The target is a winged helix-turn-helix transcriptional regulator from Acidithiobacillaceae, possibly just one domain of it. Its site includes a helical stretch from residue 81 to 92 and nearby strands, joined by a turn, from 99 to 106.

Target sequence: MKKTAPSPDTSVAAETCLVRCFHPLEINRVRKHLKADGVHLAAAADRFKALGNVKRLTILQALRVTELCVCDIAHLLGLSVAATSQQLRQLRSQGWVVTRSDGKMVYCQLSKTAPLRDLDAVLQLLDSTHVSAPHPVPDTELGDADA

Starting 64-residue minibinder: SPEYYNDFMDFMDAAFDILGGGDDDDDDDSLSPELRRVIEEGYRLYQENYEEFMRYFRELLARA

Structure prediction before any mutation:
Amino acid sequence: MKKTAPSPDTSVAAETCLVRCFHPLEINRVRKHLKADGVHLAAAADRFKALGNVKRLTILQALRVTELCVCDIAHLLGLSVAATSQQLRQLRSQGWVVTRSDGKMVYCQLSKTAPLRDLDAVLQLLDSTHVSAPHPVPDTELGDADA
Amino acid sequence: SPEYYNDFMDFMDAAFDILGGGDDDDDDDSLSPELRRVIEEGYRLYQENYEEFMRYFRELLARA
Repeated sequence: MKKTAPSPDTSVAAETCLVRCFHPLEINRVRKHLKADGVHLAAAADRFKALGNVKRLTILQALRVTELCVCDIAHLLGLSVAATSQQLRQLRSQGWVVTRSDGKMVYCQLSKTAPLRDLDAVLQLLDSTHVSAPHPVPDTELGDADA
Repeated sequence: SPEYYNDFMDFMDAAFDILGGGDDDDDDDSLSPELRRVIEEGYRLYQENYEEFMRYFRELLARA
């Protein structure tokens, strides 16, 4: 658990700037705003990181259909169990999936609190313009020889 | 629930923590050969012989 540990974000390095600061009053105002939102921004970035990967999106969409064991997910993705487990670790850490063991198999399913609205939003973007074949070349060049 | 364990995923988390890696790479090539071997062996043991899996897990933890 890193969020409340006394391990502050040392990247802030509040004592010095690596680059000249031209607008100190504006920067101070921005820092106050970012400090209030800092936890939310990190959590948001982590959530979207899970969605920025085709293998993880494939897993999430498959798990909307049914829970799957880790070996079947590996088969679906064409990956080793190790590589599949790496993807599941990322999804689990960000709250997308939960796992359970039932003796010899590890099963994975969507978390009840998975942010599926965010997943749907990403899929809507992919559906709109970048998946299908481009519009065919118009037949006007074929239908009218040189008129 | 006593019939639901995450012990293989706990093993995986330990392997990543101890052997390094865990970067969010999109393919099999992102895992070091050692990390891949350890996870694959752990999974094989998990499916085939739980007592040996737990011994392997404890050996991994001892490397930390």

Structures and outcomes alike are computed, not measured, with each effect judged by comparing modelled interfaces. Every swap is in the binder, and each variant is compared with the parent sequence, the best design so far.

Problem: Is complex formation predicted to be favoured or disfavoured by D25E+D28H?

Solution: Neither, so the parent stays. These loop aspartates only graze the target. E25 now rests against target Q90, and H28 against target Q86 and Q87, while binder D24 leaves target K49. The added contacts bring no net gain.

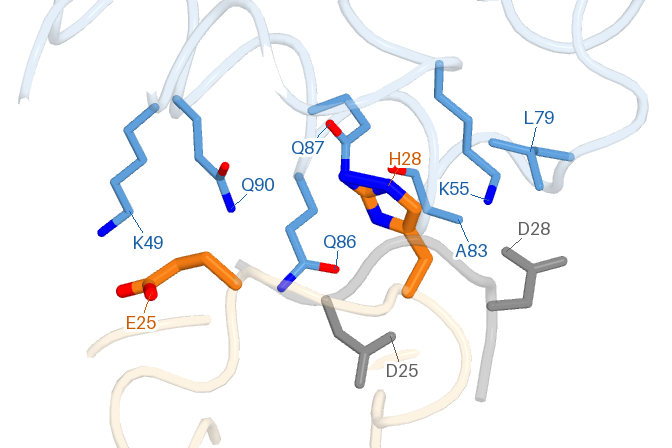
D25E and D28H near target Q86, Q87 and Q90, with old side chains gray, new ones orange and target residues blue. Dashes in these pictures mark polar contacts in a single prediction; the text counts only contacts that most of the models share.

Problem: What happens to modelled binding if we go with Y4W+Y5Q+M12Y?

Solution: It is roughly unchanged, and the parent stays. W4 finds no steady partner, while Q5 keeps the backbone-to-backbone hydrogen bond with target S101, which needs no particular side chain. In the first helix, Y12 adds target Q86 to methionine's contacts with S85 and R89, but binder D17 loses its salt bridge to R89.

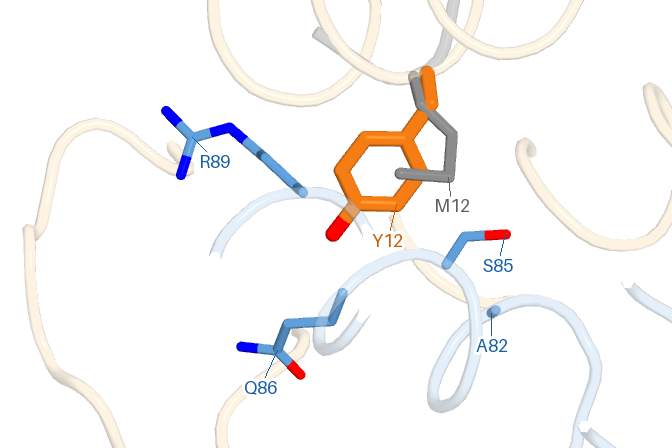
M12Y beside target S85, Q86 and R89.

Problem: Is E3Q+Y4D+E40Q predicted to bind better than the parent, worse, or the same?

Solution: Worse, and it is dropped. No reliable placement emerges, so the new contacts are unknown. Binder E3 and Y4 had little contact, whereas E40, in the second helix, hydrogen-bonded to target S80 and the backbone of V81 and A82. Disturbing those bonds is one possible cause.

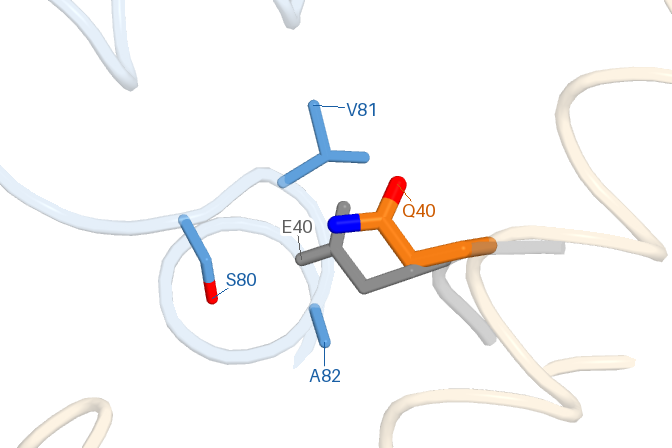
E40Q beside target S80, V81 and A82.

Problem: Does F8N+F16L+R36Y leave predicted binding better or worse?

Solution: Worse, so it is set aside. The model cannot dock this variant convincingly. In the parent's first helix, F8 lies against target V106 and F16 against target Q86 and R89, while R36 in the second helix hydrogen-bonds to target S80. Losing both rings plausibly removes important packing, though the swaps cannot be separated.

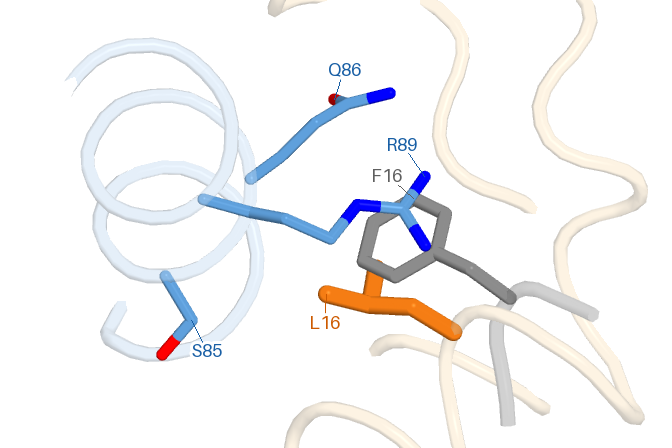
F16L beside target S85, Q86 and R89.

Problem: Suppose D24G+E40D were present. Would we expect a poorer binder?

Solution: No, one about as good, and the parent stays. G24 gives up the loop's contact with target K49. The shorter D40 loses the hydrogen bond to target S80 but still bonds to the backbone of V81 and A82, suggesting that glutamate's full reach is unnecessary.

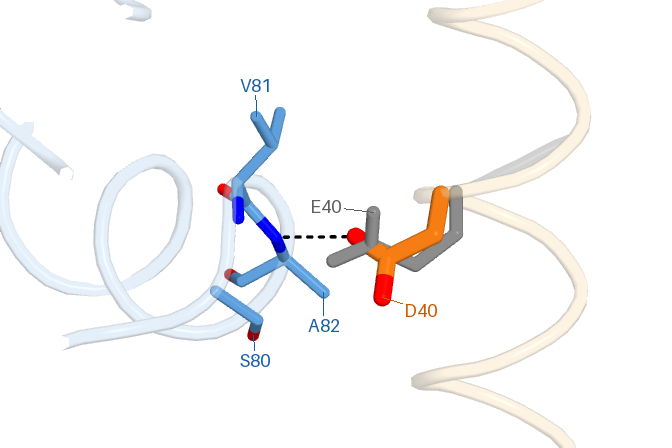
E40D beside target S80, V81 and A82.

Problem: Estimate whether Y5K+Y43F+Q47V improves, impairs or maintains binding.

Solution: It likely improves it, and becomes the parent. In the second helix, Y43 packed only against target V81, whereas F43 also reaches V70, C71 and M105. Removing the hydroxyl may suit this nonpolar patch. V47 also settles against target M105, while K5 loses the hydrogen bonds to target S101. The credit belongs to the set.

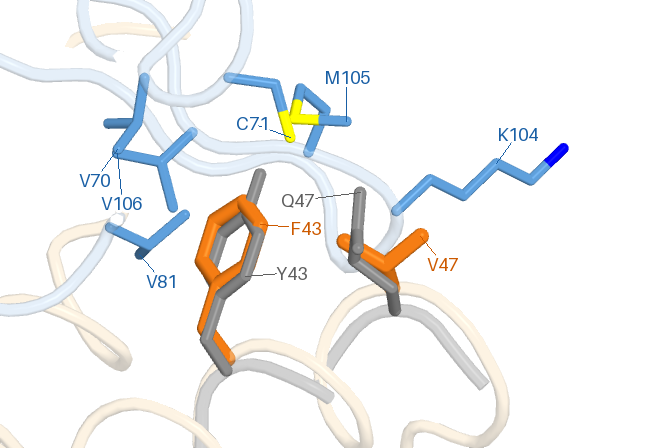
Y43F and Q47V near target V70, C71, V81 and M105.

Problem: Does the model favour or disfavour complex formation with M12A+D24P+E40N?

Solution: It strongly favours it, and all three swaps are carried forward. A12 barely reaches target S85, but binder M9 and F16 now pack there and F8 gains target V81, so a smaller residue may let the first helix sit closer. P24 trades a salt bridge with target K49 for packing on Q86 and Q90 and a backbone hydrogen bond to Q87. The neutral N40 keeps a bond to the backbone of target A82. No swap's share is isolated.

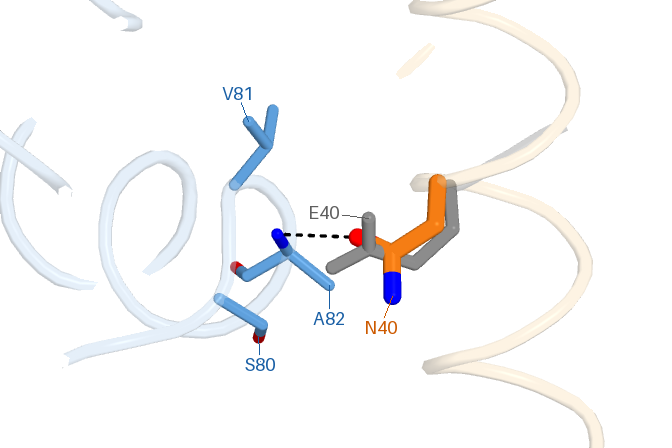
E40N beside target S80, V81 and A82.

Problem: What happens to predicted binding with K5R+F8S+L31H?

Solution: It gets much weaker, and the parent stays. Neither K5 nor R5 has a steady contact here. Serine cannot replace F8's packing on target V81 and V106. In the loop, H31 gains a hydrogen bond to target Q86 but leaves A82, as do binder R36 and N40. Polar side chains appear poorly suited to these nonpolar surfaces.

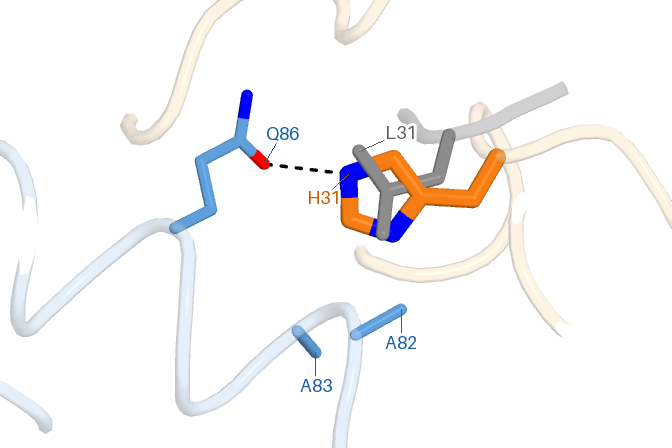
L31H beside target A82, A83 and Q86.

Problem: In the model, is G22Q+Y46D better, worse or the same for binding?

Solution: Far worse, so it is discarded. It has no dependable bound position. Binder Y46, in the second helix, packed on target K104, M105 and V106 and hydrogen-bonded to S101 and the G103 backbone. A short, charged aspartate is unlikely to cover that surface. Replacing G22, whose backbone bonded to target Q86, may also strain the loop.

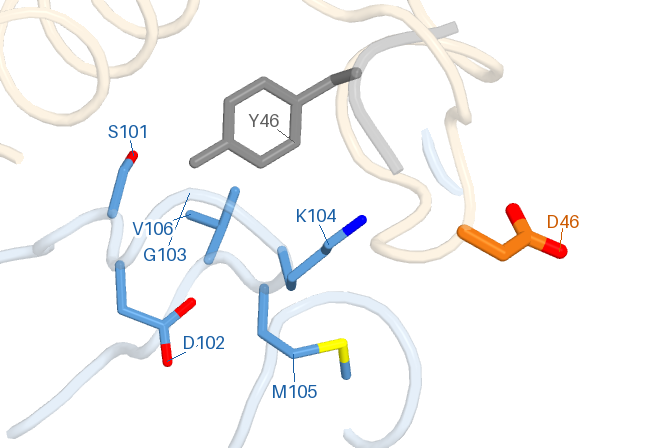
Y46D, laid onto the parent's pose, near target S101, G103, K104 and V106.

Problem: Tell me whether G21P+V47Q is expected to leave binding better or worse.

Solution: Better, and this is the new parent. P21 takes over from binder G22 in making a backbone hydrogen bond to target Q86, and proline may steady the loop. V47 was by now only grazing target K104, whereas the restored glutamine hydrogen-bonds to its backbone. Either swap, or both, could be responsible.

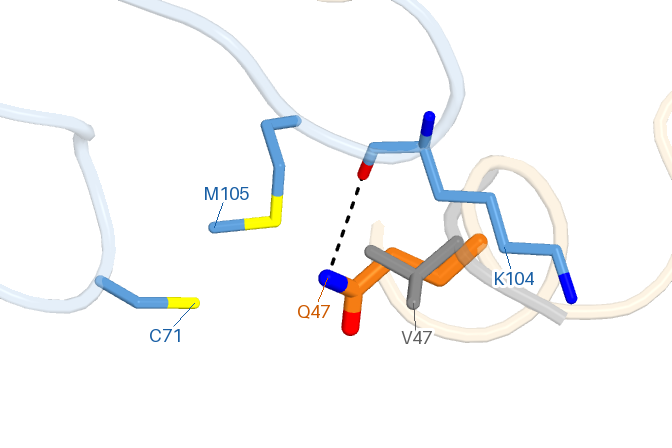
V47Q near target C71, K104 and M105.

Problem: Suppose N6A+D17Y+I39M were present. Would predicted binding be poorer?

Solution: Yes, much poorer, so the parent stays. A6 loses asparagine's hydrogen bond and packing with target T99, and Y17 cannot form aspartate's salt bridge with target R89. M39 still touches target A82, but binder F8 slips off target V106. The damage may be cumulative.

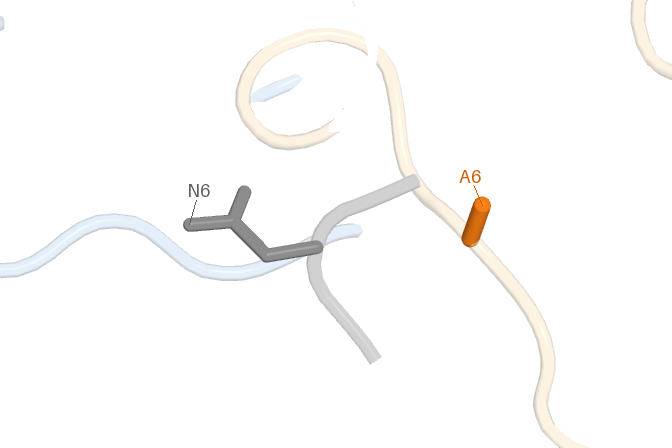
N6A, with the old binder laid onto the new pose and no target residue close enough to draw.

Problem: Estimate the effect of I39V+Y46F+Y50R on binding.

Solution: It likely maintains it, and the parent stays. V39 still rests on target A82. F46 loses tyrosine's hydrogen bonds but keeps its packing on target K104 and V106, while R50, in the third helix, bonds to the target G103 backbone. The ring may matter more than the hydroxyl, though R50 could be compensating. Binder N6 also leaves target T99 without evident cost.

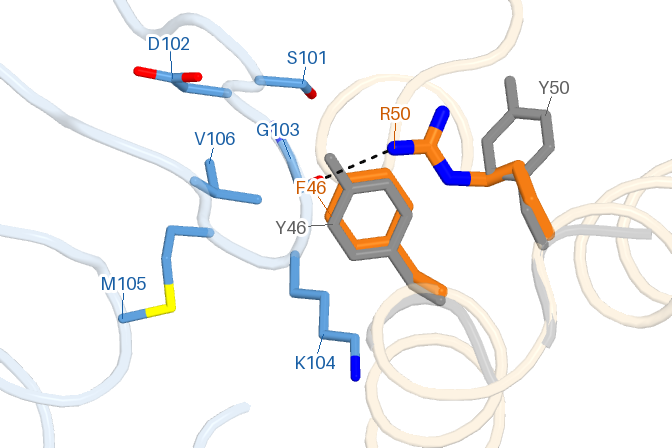
Y46F and Y50R near target S101, G103, K104 and V106.

Problem: Is complex formation expected to be favoured or disfavoured by F8P+Y46F+E52A?

Solution: Disfavoured, and the variant is dropped. P8 touches target V106 but no longer V81, and proline may distort the start of the first helix. F46 packs on target S101, G103 and K104 without hydrogen bonding and leaves V106. Position 52 has no steady target contact either way.

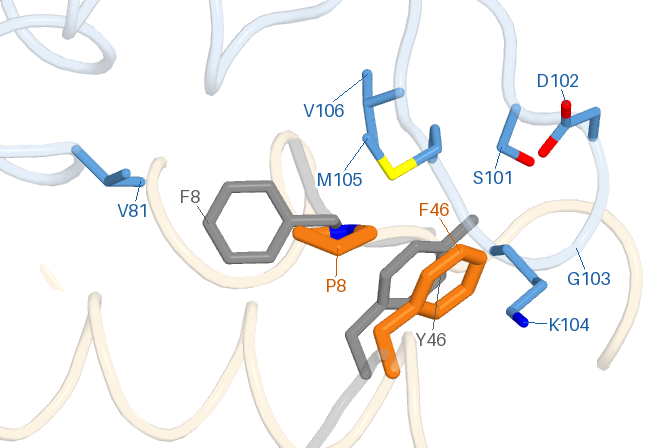
F8P and Y46F near target V81, S101, K104 and V106.

Problem: What does the model say happens to binding with F16H+D23E+I39A?

Solution: It weakens greatly, and the parent stays. The smaller, more polar H16 keeps target Q86 and R89 but loses S85. A39 still meets target A82, though with less nonpolar surface, and E23 loses a faint contact with target Q86. Backbone hydrogen bonds from binder D13 and P21 also disappear, suggesting a looser fit overall.

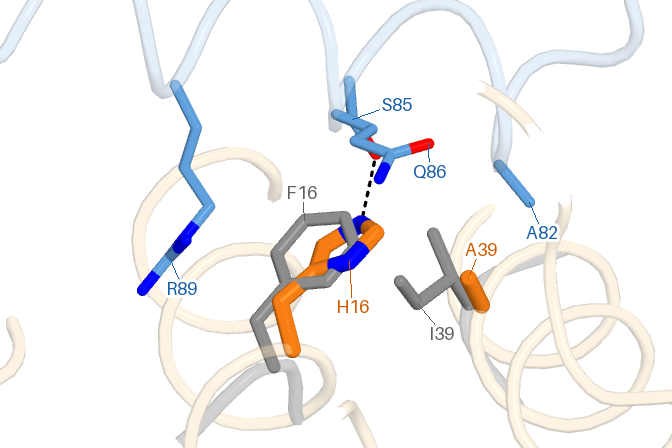
F16H and I39A near target A82, S85, Q86 and R89.

Problem: Is K5Y+F8P predicted to be better than the parent, worse, or the same?

Solution: Worse, so neither swap is kept. Y5 lacks the backbone hydrogen bond that K5 makes with target S101 in this parent. P8 again misses target V81, and binder N6 and M9 both leave target T99. This rearrangement fits the idea that proline unsettles the helix start.

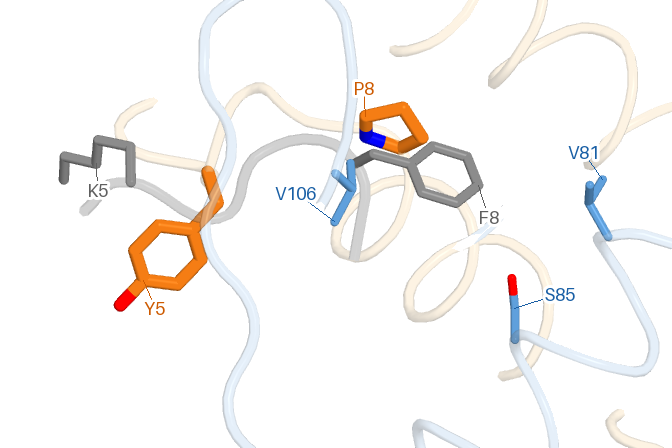
F8P and K5Y near target V81, S85 and V106.

Problem: Does F8P+Y46F leave modelled binding better or worse?

Solution: Worse, and the parent stays. P8 loses target V81, while F46 loses its hydrogen bonds and target V106. The setback occurs without E52A, so that swap is not needed to explain it. F8P is the leading suspect, since every variant carrying it does worse, whereas Y46F is tolerated alongside I39V and Y50R.

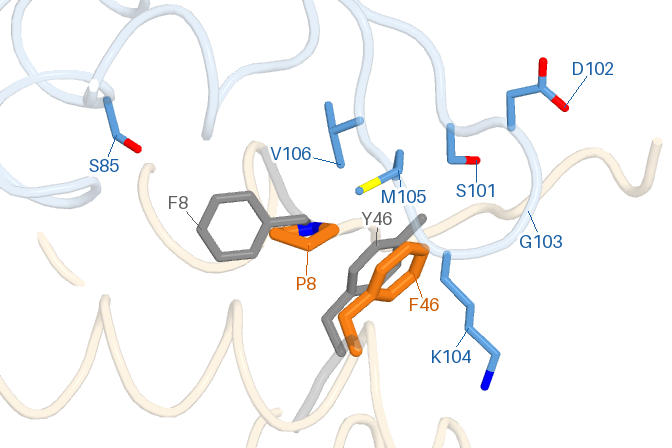
F8P and Y46F near target S101, K104 and V106.

Problem: Suppose S1E+I39L+F43L were present. Would the binder be predicted to become poorer?

Solution: Yes, far poorer, and it is set aside. Position 1 stays clear of the target. L39 still touches target A82, and L43 still touches target C71 and V81, so their contacts do not explain the drop. Leucine's shape may seat the second helix differently, as binder N40 loses its bond to the target A82 backbone.

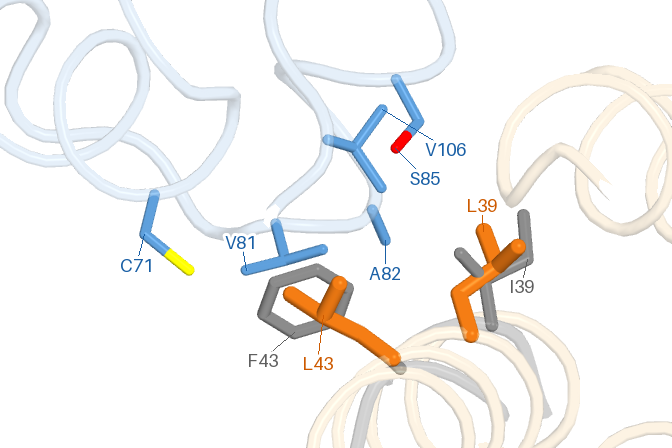
I39L and F43L near target C71, V81 and A82.

Problem: Estimate whether S30A+L31E improves, impairs or maintains binding.

Solution: It likely impairs it severely, so the parent stays. S30 only brushed target Q86, but L31 covered A82, A83 and Q86. E31 keeps A82 and gains a hydrogen bond to target S80, yet loses the rest. As with histidine here, a new polar bond seems a poor trade for leucine's packing.

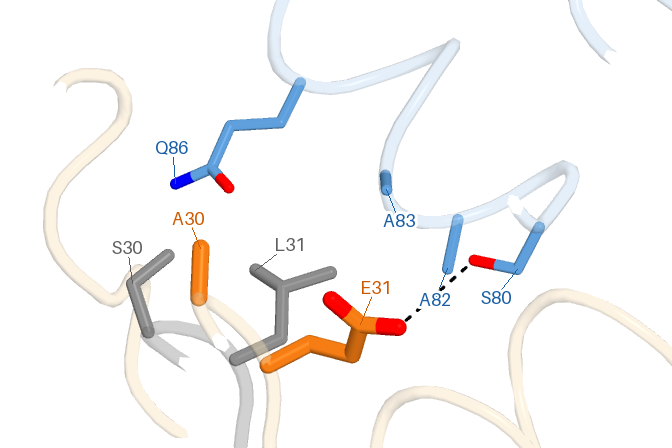
S30A and L31E near target S80, A82, A83 and Q86.

The best design overall carries Y5K+M12A+G21P+D24P+E40N+Y43F, with position 47 back at glutamine. It is predicted to bind far better than the start, through a confidently modelled interface.

Final sequence: SPEYKNDFMDFADAAFDILGPGDPDDDDDSLSPELRRVINEGFRLYQENYEEFMRYFRELLARA

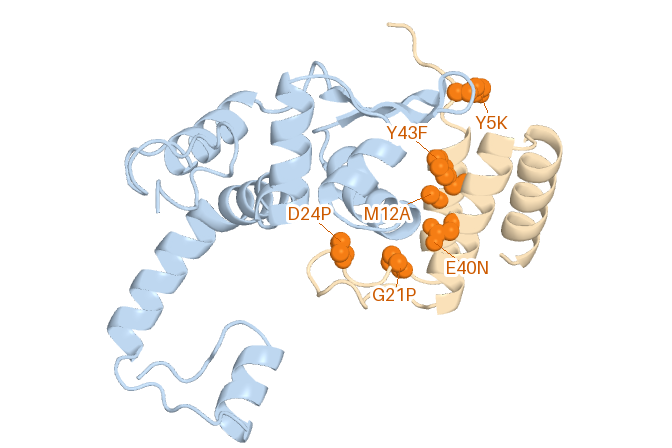
The whole final complex, with the target pale blue, the binder pale orange and side chains that differ from the start as orange spheres.

For this target, the predictions favour aromatic rings at binder position 8 against target V81 and V106, at 16 against S85, Q86 and R89, at 43 against C71 and V81, and at 46 against K104 and V106. Around target A82 they favour leucine at binder position 31 and isoleucine or valine at 39, with asparagine at 40 bonding to the target backbone. The best design pairs a small residue at 12 with M9 packing on target S85, and sets prolines at 21 and 24 against target Q86, Q87 and Q90.

Polar contacts complete the modelled interface. Binder D13 forms salt bridges with target R89 and R92, D17 with R89, D25 with R56 and D28 with K55, while binder Q47 bonds to the target K104 backbone.

The predictions disfavour variants with proline or small polar residues at 8, polar residues at 31, aspartate at 46, or smaller replacements for the rings at 16 and 43. Because swaps always came in groups, these preferences are inferences, but together they favour keeping nonpolar packing intact over exchanging it for extra hydrogen bonds.